How can an antibody grip a surface crowded with both positive and negative charge? This site on a PoNi N-terminal domain-containing protein from the Bacillus cereus group mixes glutamates, lysines and hydrophobic side chains across several helices and a loop, so a binder must compensate for the water it strips from charged groups. All structures here, and all gains, losses and neutral effects, are computed rather than measured.

Target sequence: MLRNKIKNDIYFNEFIDYEEKRIEKFLILVEKVIEERGKDDKGVKNGYIALQGYHFNKLRAMYSAGCSIQTIRDFLPEVINIMEKVWDKESGYIRMLWMISIAVMLNVEDKEFNRLIAMVRKEGLNDYLVNYFIAFRNSEP

Starting antibody Fv: VH: EVQLLESGGGLVQPGGSLRLSCAASGFTFRYSPMSWVRQAPGKGLEWVSAISSPEGRTYYADSVKGRFTISRDNSKNTLYLQMNSLRAEDTAVYYCAKLDGSESYWGQGTLVTVSS VL: DIQMTQSPSSLSASVGDRVTITCRASQSVSNYLNWYQQKPGKAPKLLIYAASSLQSGVPSRFSGSGSGTDFTLTISSLQPEDFATYYCQQDYYSLRVTFGQGTKVEIK

Backbone model:
């Protein structure tokens, strides 16, 4: 019932459409910069950081609005892919913590969860909350 | 789970045509660039073509440019490769692939045999 | 296109050996160099991305190094399941990738 109300909610649909348009715009922009100047260009890094924000906004809205588990699972690989492109010190920790918590709550597939854990280890995120969510997933379902 | 399922391979005479399809699921297809990679029997991997998303810019290896056309239908989550003017050297297993940095997802491949 | 040249084309090694495969790009690809493993009848499997980053689920005996034009894949202690063909692949310009010709690793 909540998902049916949210599916018909014009406010939610307008927000999702707004984020999707920004994602599409920046996917095009980043591709053009890469083609012209290669992946080392500062504009590529900045574009991926913006894309991370837009993907995260969309994912968070979908989760909070109670979209189906499968719909969220289908989007997760793209969010993880964008997060892997570049690490932003300003926002990376909080986004990673939220992503791990969602991956645990939704019992995502081992391949995608292991991608998140690899980023945790690569970036040295050895703190209590990160370790708590990892341990929680490894406990009983 | 990301899944890529190729179809449309078969036996065709030189100069003939064939259309390959790749059904995609388990990810947001319309945000994802897609590629075709082929492998001739006993040979190495050869990139054939790629298509961006959402703009749909196309890229081709020199060996197939002008003869092959990559396309996609985002409403059907399907990638296509139209192969025209086929030659014996086009004989290969054709893979549909999602390749983007740490992302690497491949189909099982579909065999195309070009023989008189 | 950027040409990728692997060396050697094939090698024979025993279980437990240290194996080194090299890849040279015709122009700089920075660190945008990936390594794939392929076993007969199977699709390729990504081992290493961004020159040295280990893909999730890949054993730690695999490591990658290098940047620019010269890259190395190392298997520190070869295992029976490591007999396969290995490919390097550049992805510096987004979608126009290229693969090396492959290195076949065989049991001695």
């Amino acid at each position: 019932m909540l998902r049916n109300k949210i599916k018909n909610d014009i406010y939610f649909n307008e927000f999702i459409d707004y984020e999707e348009k920004r994602i599409e715009k920046f996917l095009i922009l980043v591709e053009k910069v890469i083609e012209e100047r290669g992946k080392d260009d500062k504009g590529v890094k900045n574009g991926y950081i913006a894309l991370q924000g837009y993907h995260f906004n969309k994912l968070r809205a979908m989760y909070s609005a109670g979209c189906s588990i499968q719909t969220i699972r289908d989007f997760l690989p793209e969010v993880i892919n964008i997060m892997e492109k570049v690490w932003d010190k300003e926002s990376g920790y909080i986004r990673m913590l939220w992503m791990i918590s969602i991956a645990v709550m939704l019992n995502v597939e081992d391949k995608e969860f292991n991608r998140l854990i690899a980023m945790v280890r690569k970036e040295g995120l050895n703190d209590y909350l990160v370790n708590y969510f990892i341990a929680f997933r490894n406990s009983e379902p | 789970e990301v899944q890529l399922l190729e179809s449309g391979g078969g036996l065709v005479q030189p100069g003939g045509s064939l259309r390959l399809s790749c059904a995609a699921s388990g990810f947001t297809f319309r945000y994802s660039p897609m590629s075709w990679v082929r492998q001739a029997p006993g040979k190495g991997l050869e990139w054939v073509s790629a298509i961006s998303s959402p703009e749909g810019r196309t890229y081709y290896a020199d060996s197939v440019k002008g003869r092959f056309t990559i396309s996609r239908d985002n409403s059907k989550n399907t990638l296509y490769l139209q192969m025209n003017s086929l030659r014996a050297e086009d004989t290969a297993v054709y893979y549909c692939a999602k390749l983007d940095g740490s992302e690497s997802y491949w189909g099982q491949g579909t065999l195309v045999t070009v023989s008189s | 296109d950027i040409q990728m040249t692997q060396s050697p084309s094939s090698l024979s090694a025993s279980v437990g050996d240290r194996v080194t495969i090299t890849c040279r790009a015709s122009q700089s690809v920075s660190n945008y160099l990936n390594w794939y493993q392929q076993k007969p009848g199977k699709a390729p499997k990504l081992l290493i991305y961004a020159a040295s980053s280990l893909q999730s689920g890949v054993p730690s005996r695999f490591s990658g190094s290098g940047s620019g034009t010269d890259f190395t894949l190392t298997i520190s202690s070869l295992q029976p399941e490591d007999f396969a063909t290995y490919y390097c692949q550049q992805d510096y310009y987004s979608l126009r990738v290229t693969f090396g010709q492959g290195t076949k690793v065989e049991i001695k």

Numbering is sequential along each chain. Antibody residues are marked heavy or light, and all others belong to the target. Each candidate is compared with the parent, the best design so far.

What happens on changing heavy Lys98 to Tyr and light Tyr32 to Gln, where the lysine grazes Glu78 and the tyrosine rests against Lys39? Predicted affinity decreases. Heavy Tyr98 only brushes Lys85, light Gln32 still meets Lys39, and heavy Tyr31 loses Lys58 and Phe75. The cost may partly arise away from the changed positions.

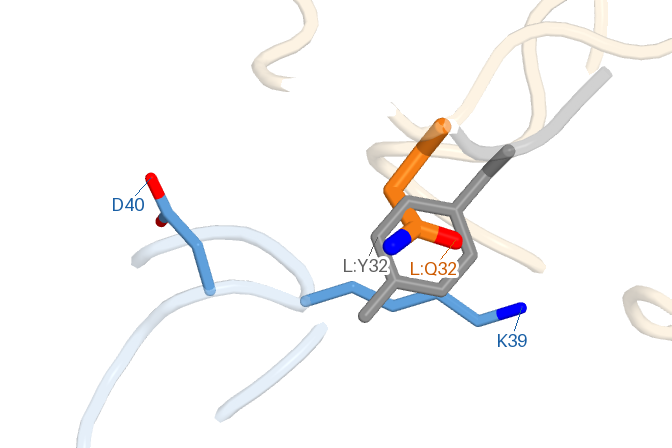
Light Tyr32 to Gln beside Lys39 and Asp40, with the old side chain gray, the new one orange and target residues blue. In every panel, a dashed line is a polar contact in that particular model; the text follows the consensus of the predictions, so the two can differ.

Heavy Ser53 skims Leu27, while heavy Asp100 hydrogen-bonds to Asn81 and forms a salt bridge with Lys85. What follows from heavy Ser53 to Glu and heavy Asp100 to Ile? The pair is expected to hurt badly. No reliable binding arrangement emerges, so explanations are tentative, but isoleucine cannot replace the charge pairing with Lys85.

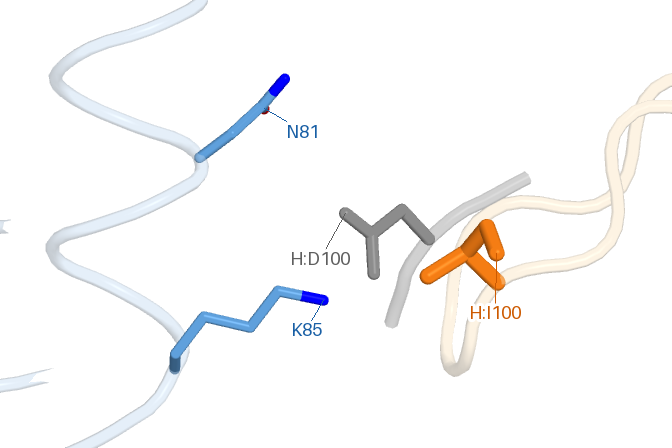
Heavy Asp100 to Ile, with Asn81 and Lys85.

How do heavy Asp100 to Arg and light Tyr32 to Arg fare, replacing partners of Lys85 and Lys39 respectively? They are predicted to be very harmful. Again the complex cannot be modelled with confidence. Each arginine would put positive charge near a target lysine, making repulsion plausible.

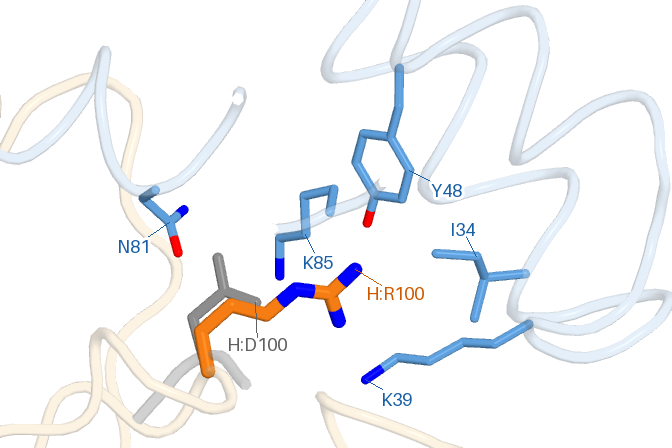
Heavy Asp100 to Arg, overlaid on the parent's pose, with Lys39, Tyr48, Asn81 and Lys85.

Heavy Tyr31 lies against Ile23, Leu27, Phe75 and Glu78 and hydrogen-bonds to Lys58, and heavy Arg57 pairs with Glu35. What do heavy Tyr31 to His and heavy Arg57 to Leu do? Predicted affinity increases, and this candidate becomes the parent. The histidine gives up Phe75 and Lys58 but hydrogen-bonds to Glu20 and Glu78. The leucine settles against Ile28, Glu31 and Lys32. Nonpolar contact may be worth more there than an exposed salt bridge, though either change could drive the gain.

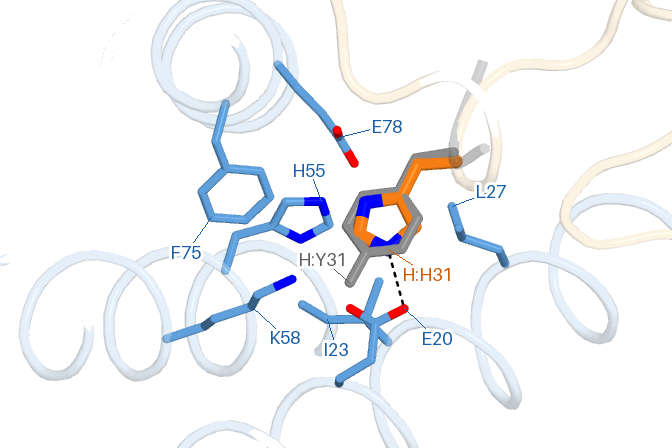
Heavy Tyr31 to His, with Glu20, Ile23, Leu27, Lys58, Phe75 and Glu78.

What about heavy His31 to Tyr, replacing that partner of Glu20 and Glu78, together with heavy Pro54 to Phe, where the proline touches Glu24? The combination is predicted to be helpful, and both changes are kept. The tyrosine hydrogen-bonds to Glu20 and Lys58 and reaches His55 and Phe75, while the phenylalanine covers Glu20, Ile23, Glu24 and Leu27. The rings probably share a hydrophobic patch. Since both directions of the swap at heavy 31 accompany gains, tyrosine's advantage over histidine remains unsettled.

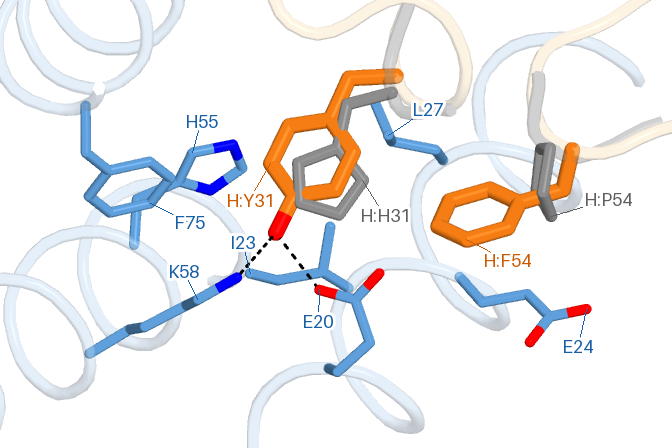
Heavy His31 to Tyr and heavy Pro54 to Phe, with Glu20, Ile23, Glu24, Leu27 and Phe75.

Heavy Arg30 forms a salt bridge with Glu20, although near Lys58, and light Tyr93 lies over Glu35 and Gly38. Where do heavy Arg30 to Tyr and light Tyr93 to Arg lead? Predicted affinity decreases sharply. Heavy Tyr30 finds no stable partner, heavy Tyr31 loses Glu20, and light Arg93 touches Glu35 without a salt bridge. Both a charge pair and the cover over Gly38 disappear, and either could matter.

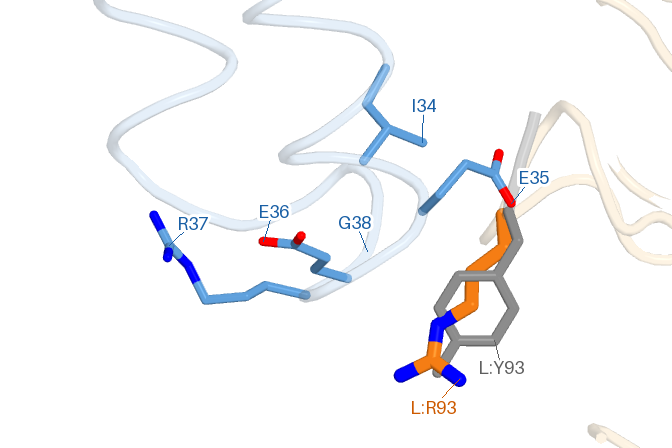
Light Tyr93 to Arg, with Glu35, Arg37 and Gly38.

Heavy Thr28 touches Glu78 and bonds to it through its own backbone, and heavy Pro33 contacts Glu31. What is the effect of heavy Thr28 to Tyr with heavy Pro33 to Lys? They are expected to help, and both enter the parent. The tyrosine keeps the backbone bond and extends to Asp74 and Phe75, plausibly burying more surface. The lysine contacts Glu31 without a salt bridge, leaving its contribution unclear.

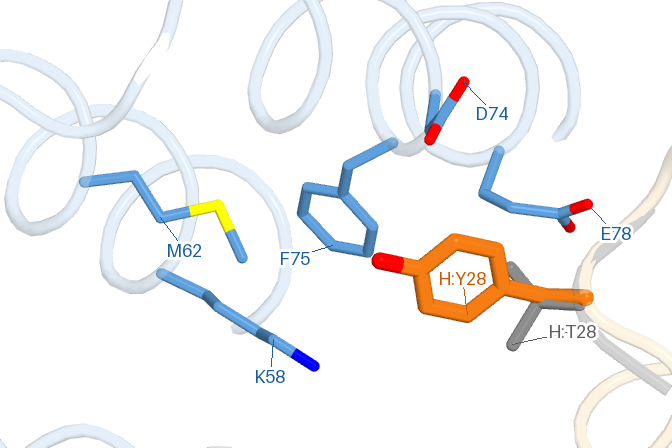
Heavy Thr28 to Tyr, with Asp74, Phe75 and Glu78.

What if a candidate carries heavy Tyr31 to Ser and heavy Asp100 to Trp, replacing the ring among Ile23, Leu27 and Phe75 and the acid paired with Lys85? The result is predicted to be strongly harmful. The serine only hydrogen-bonds to Glu78. The tryptophan reaches Tyr48, Asn81 and Lys85, but that apparently cannot offset the vacated patch and lost salt bridge together.

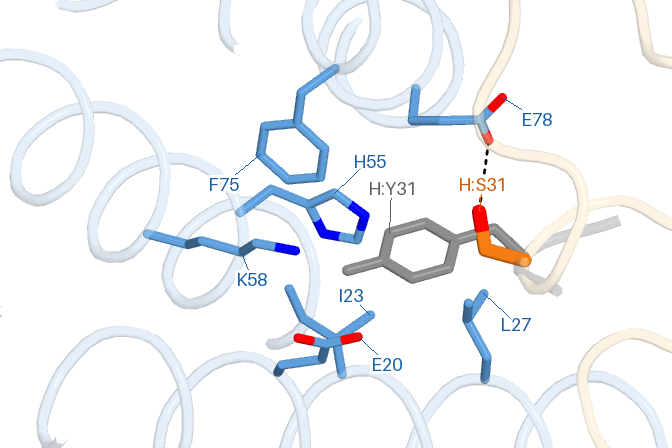
Heavy Tyr31 to Ser, with Ile23, Leu27, Lys58, Phe75 and Glu78.

Light Tyr92 covers Gly38 and Asp40 and hydrogen-bonds to Asp40 and the backbones of Arg37 and Lys39. How does light Tyr92 to Lys perform alongside heavy Tyr28 to Thr, which replaces the ring against Asp74, Phe75 and Glu78? Predicted affinity decreases. The lysine retains only the backbone link to Lys39, without pairing with Asp40, and the threonine holds only Glu78. Reduced coverage at both spots is the likely cause.

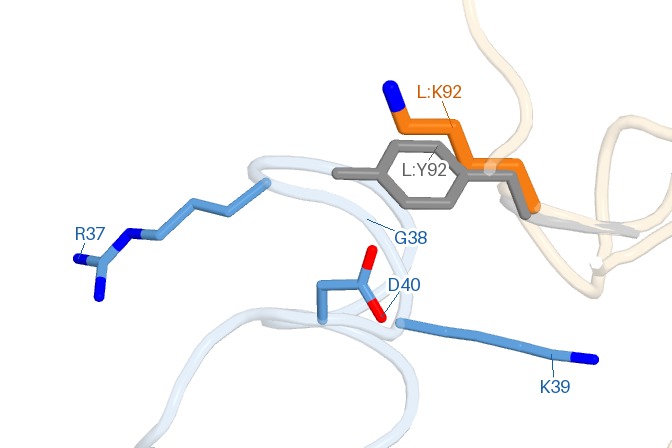
Light Tyr92 to Lys, with Arg37, Gly38, Lys39 and Asp40.

Light Tyr32 now rests on Lys39 and Asp40, and light Tyr93 on Glu35 and Gly38. What comes of light Tyr32 to His and light Tyr93 to Asn? These are expected to hurt considerably. The histidine hydrogen-bonds to Asp40 and the asparagine to the backbones of Ile34 and Glu35, but light Tyr92 loses its bonds to Arg37 and Asp40. New hydrogen bonds seem a poor exchange for broad aromatic contact here.

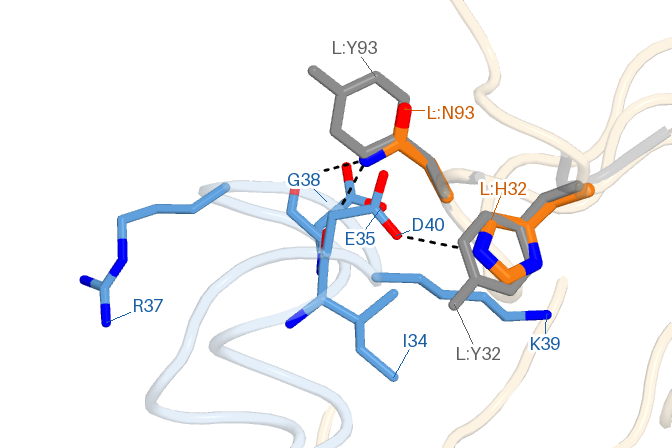
Light Tyr93 to Asn and light Tyr32 to His, with Ile34, Glu35, Gly38, Lys39 and Asp40.

How about heavy Tyr28 to Ile and light Tyr92 to Asn, replacing the rings at Asp74, Phe75 and Glu78 and along the Arg37–Asp40 stretch? The candidate's changes are predicted to be harmful. The isoleucine keeps Phe75 and Glu78 but loses Asp74 and the backbone bond. The asparagine holds Gly38 and Lys39 but misses Arg37 and Asp40. Both may be too short.

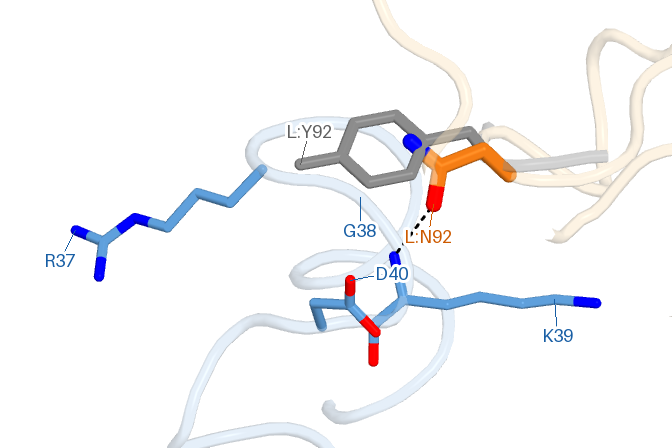
Light Tyr92 to Asn, with Arg37, Gly38, Lys39 and Asp40.

Light Tyr32 contacts Lys39 and Asp40, and light Tyr92 spans Arg37 to Asp40. What results from light Tyr32 to Phe with light Tyr92 to Ala? Predicted affinity decreases. The phenylalanine preserves both contacts, whereas the alanine keeps only the backbone bond to Lys39. That points toward light 92 as the cause, without isolating it.

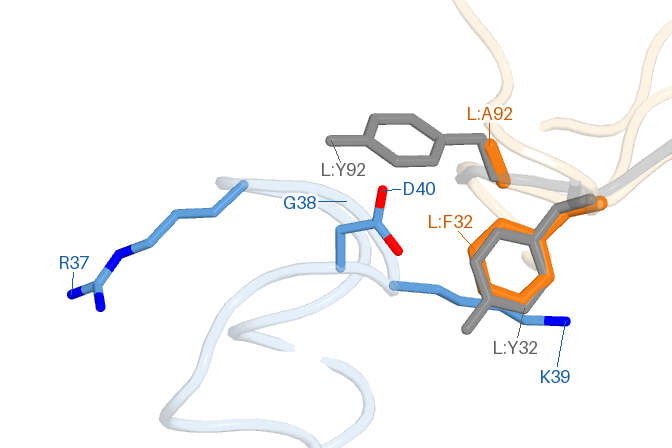
Light Tyr92 to Ala and light Tyr32 to Phe, with Arg37, Gly38, Lys39 and Asp40.

Heavy Tyr28 touches Asp74, Phe75 and Glu78, and heavy Leu57 leans on Lys32. What do heavy Tyr28 to Lys and heavy Leu57 to Arg bring? A large decrease in affinity is predicted. The lysine pairs with Glu78 but approaches Lys58, and the arginine pairs with Glu31 but approaches Lys32. Nearby like charges probably undercut the new salt bridges, and the ring's contact with Phe75 is gone.

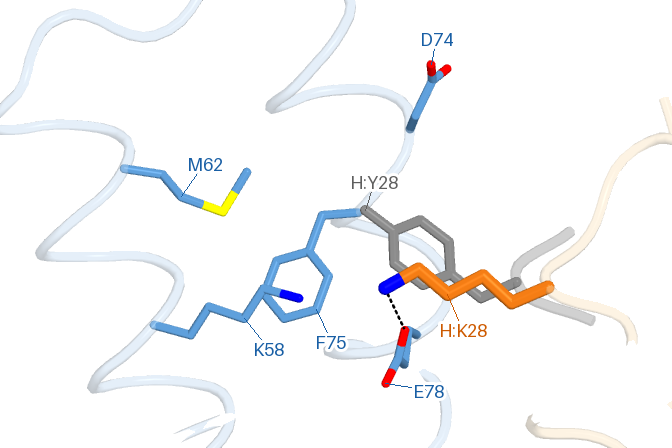
Heavy Tyr28 to Lys, with Lys58, Asp74, Phe75 and Glu78.

Light Ser94 bonds to Glu35 through its own backbone, while light Arg96 forms a salt bridge and a hydrogen bond with that residue. What follows from light Ser94 to Arg and light Arg96 to Gln? They are expected to hurt substantially. The new arginine pairs with Glu31 and touches Ile34 but sits near Lys85, and the glutamine hardly reaches Glu35. The relocated charge seems to trade a well-placed pairing for a conflicted one.

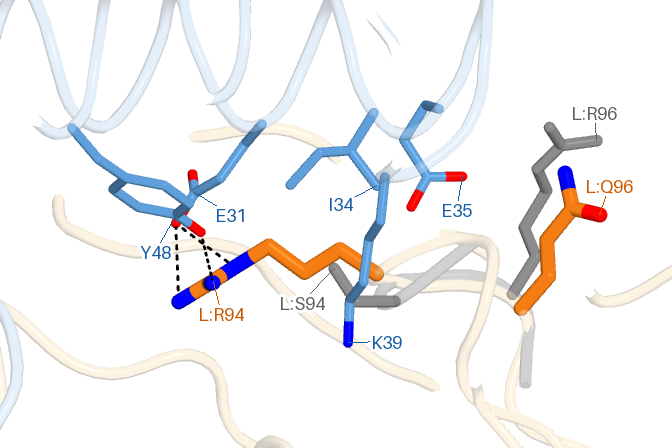
Light Ser94 to Arg and light Arg96 to Gln, with Glu31, Ile34 and Glu35.

What happens with heavy Tyr28 to Thr and heavy Leu57 to Arg, restoring the starting residues in place of the ring by Asp74, Phe75 and Glu78 and the leucine against Lys32? Predicted affinity decreases. The threonine keeps only Glu78, and the arginine touches Lys32 without regaining its Glu35 salt bridge. Lost ring contact is a plausible cause, although the two effects cannot be separated.

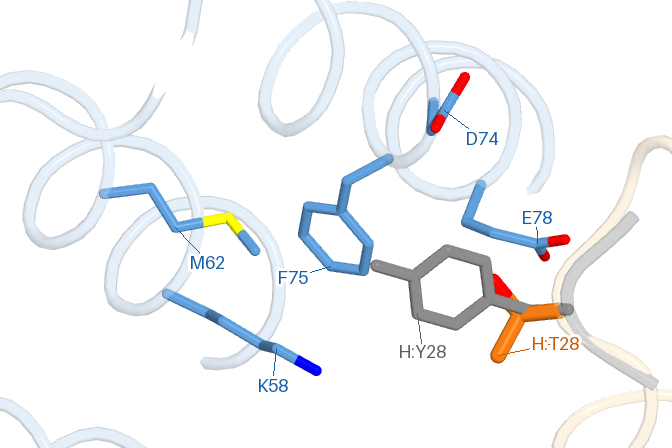
Heavy Tyr28 to Thr, with Asp74, Phe75 and Glu78.

The best design carries heavy Thr28 to Tyr, heavy Pro33 to Lys, heavy Pro54 to Phe and heavy Arg57 to Leu, with the light chain unchanged. Its interface is modelled confidently, and its predicted affinity is far above the start's.

Final sequence: VH: EVQLLESGGGLVQPGGSLRLSCAASGFYFRYSKMSWVRQAPGKGLEWVSAISSFEGLTYYADSVKGRFTISRDNSKNTLYLQMNSLRAEDTAVYYCAKLDGSESYWGQGTLVTVSS VL: DIQMTQSPSSLSASVGDRVTITCRASQSVSNYLNWYQQKPGKAPKLLIYAASSLQSGVPSRFSGSGSGTDFTLTISSLQPEDFATYYCQQDYYSLRVTFGQGTKVEIK

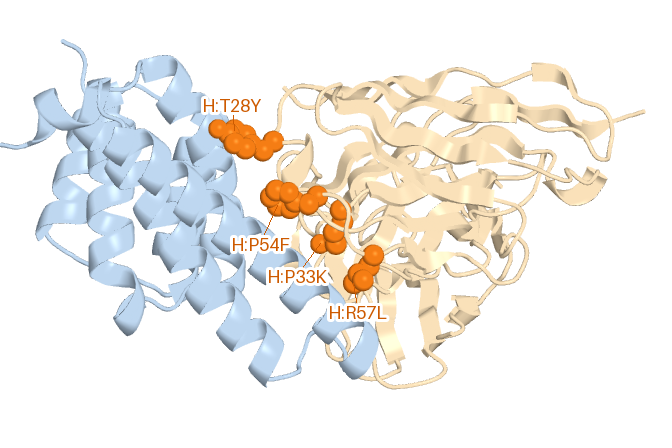
The final complex, with the target pale blue, the binder pale orange and side chains differing from the start as orange spheres.

With the caution that changes came in pairs, the predictions favor aromatic side chains at heavy 28, 31 and 54, covering Ile23, Leu27, Phe75 and their charged neighbors, and leucine at heavy 57 beside Lys32. They favor rings at light 32, 92 and 93 along the Glu35–Asp40 stretch, particularly the tyrosines at the latter two. Charge appears most useful in specific pairings: heavy Arg30 with Glu20, heavy Asp100 with Lys85 and light Arg96 with Glu35. Light Asp91 with Lys39 and heavy Glu103 with Arg115 also feature in the modelled interface but are untested. The predictions discourage shrinking the rings, breaking the tested salt bridges of the final design, and adding positive charge near Lys32, Lys39, Lys58 or Lys85, even when a glutamate is within reach.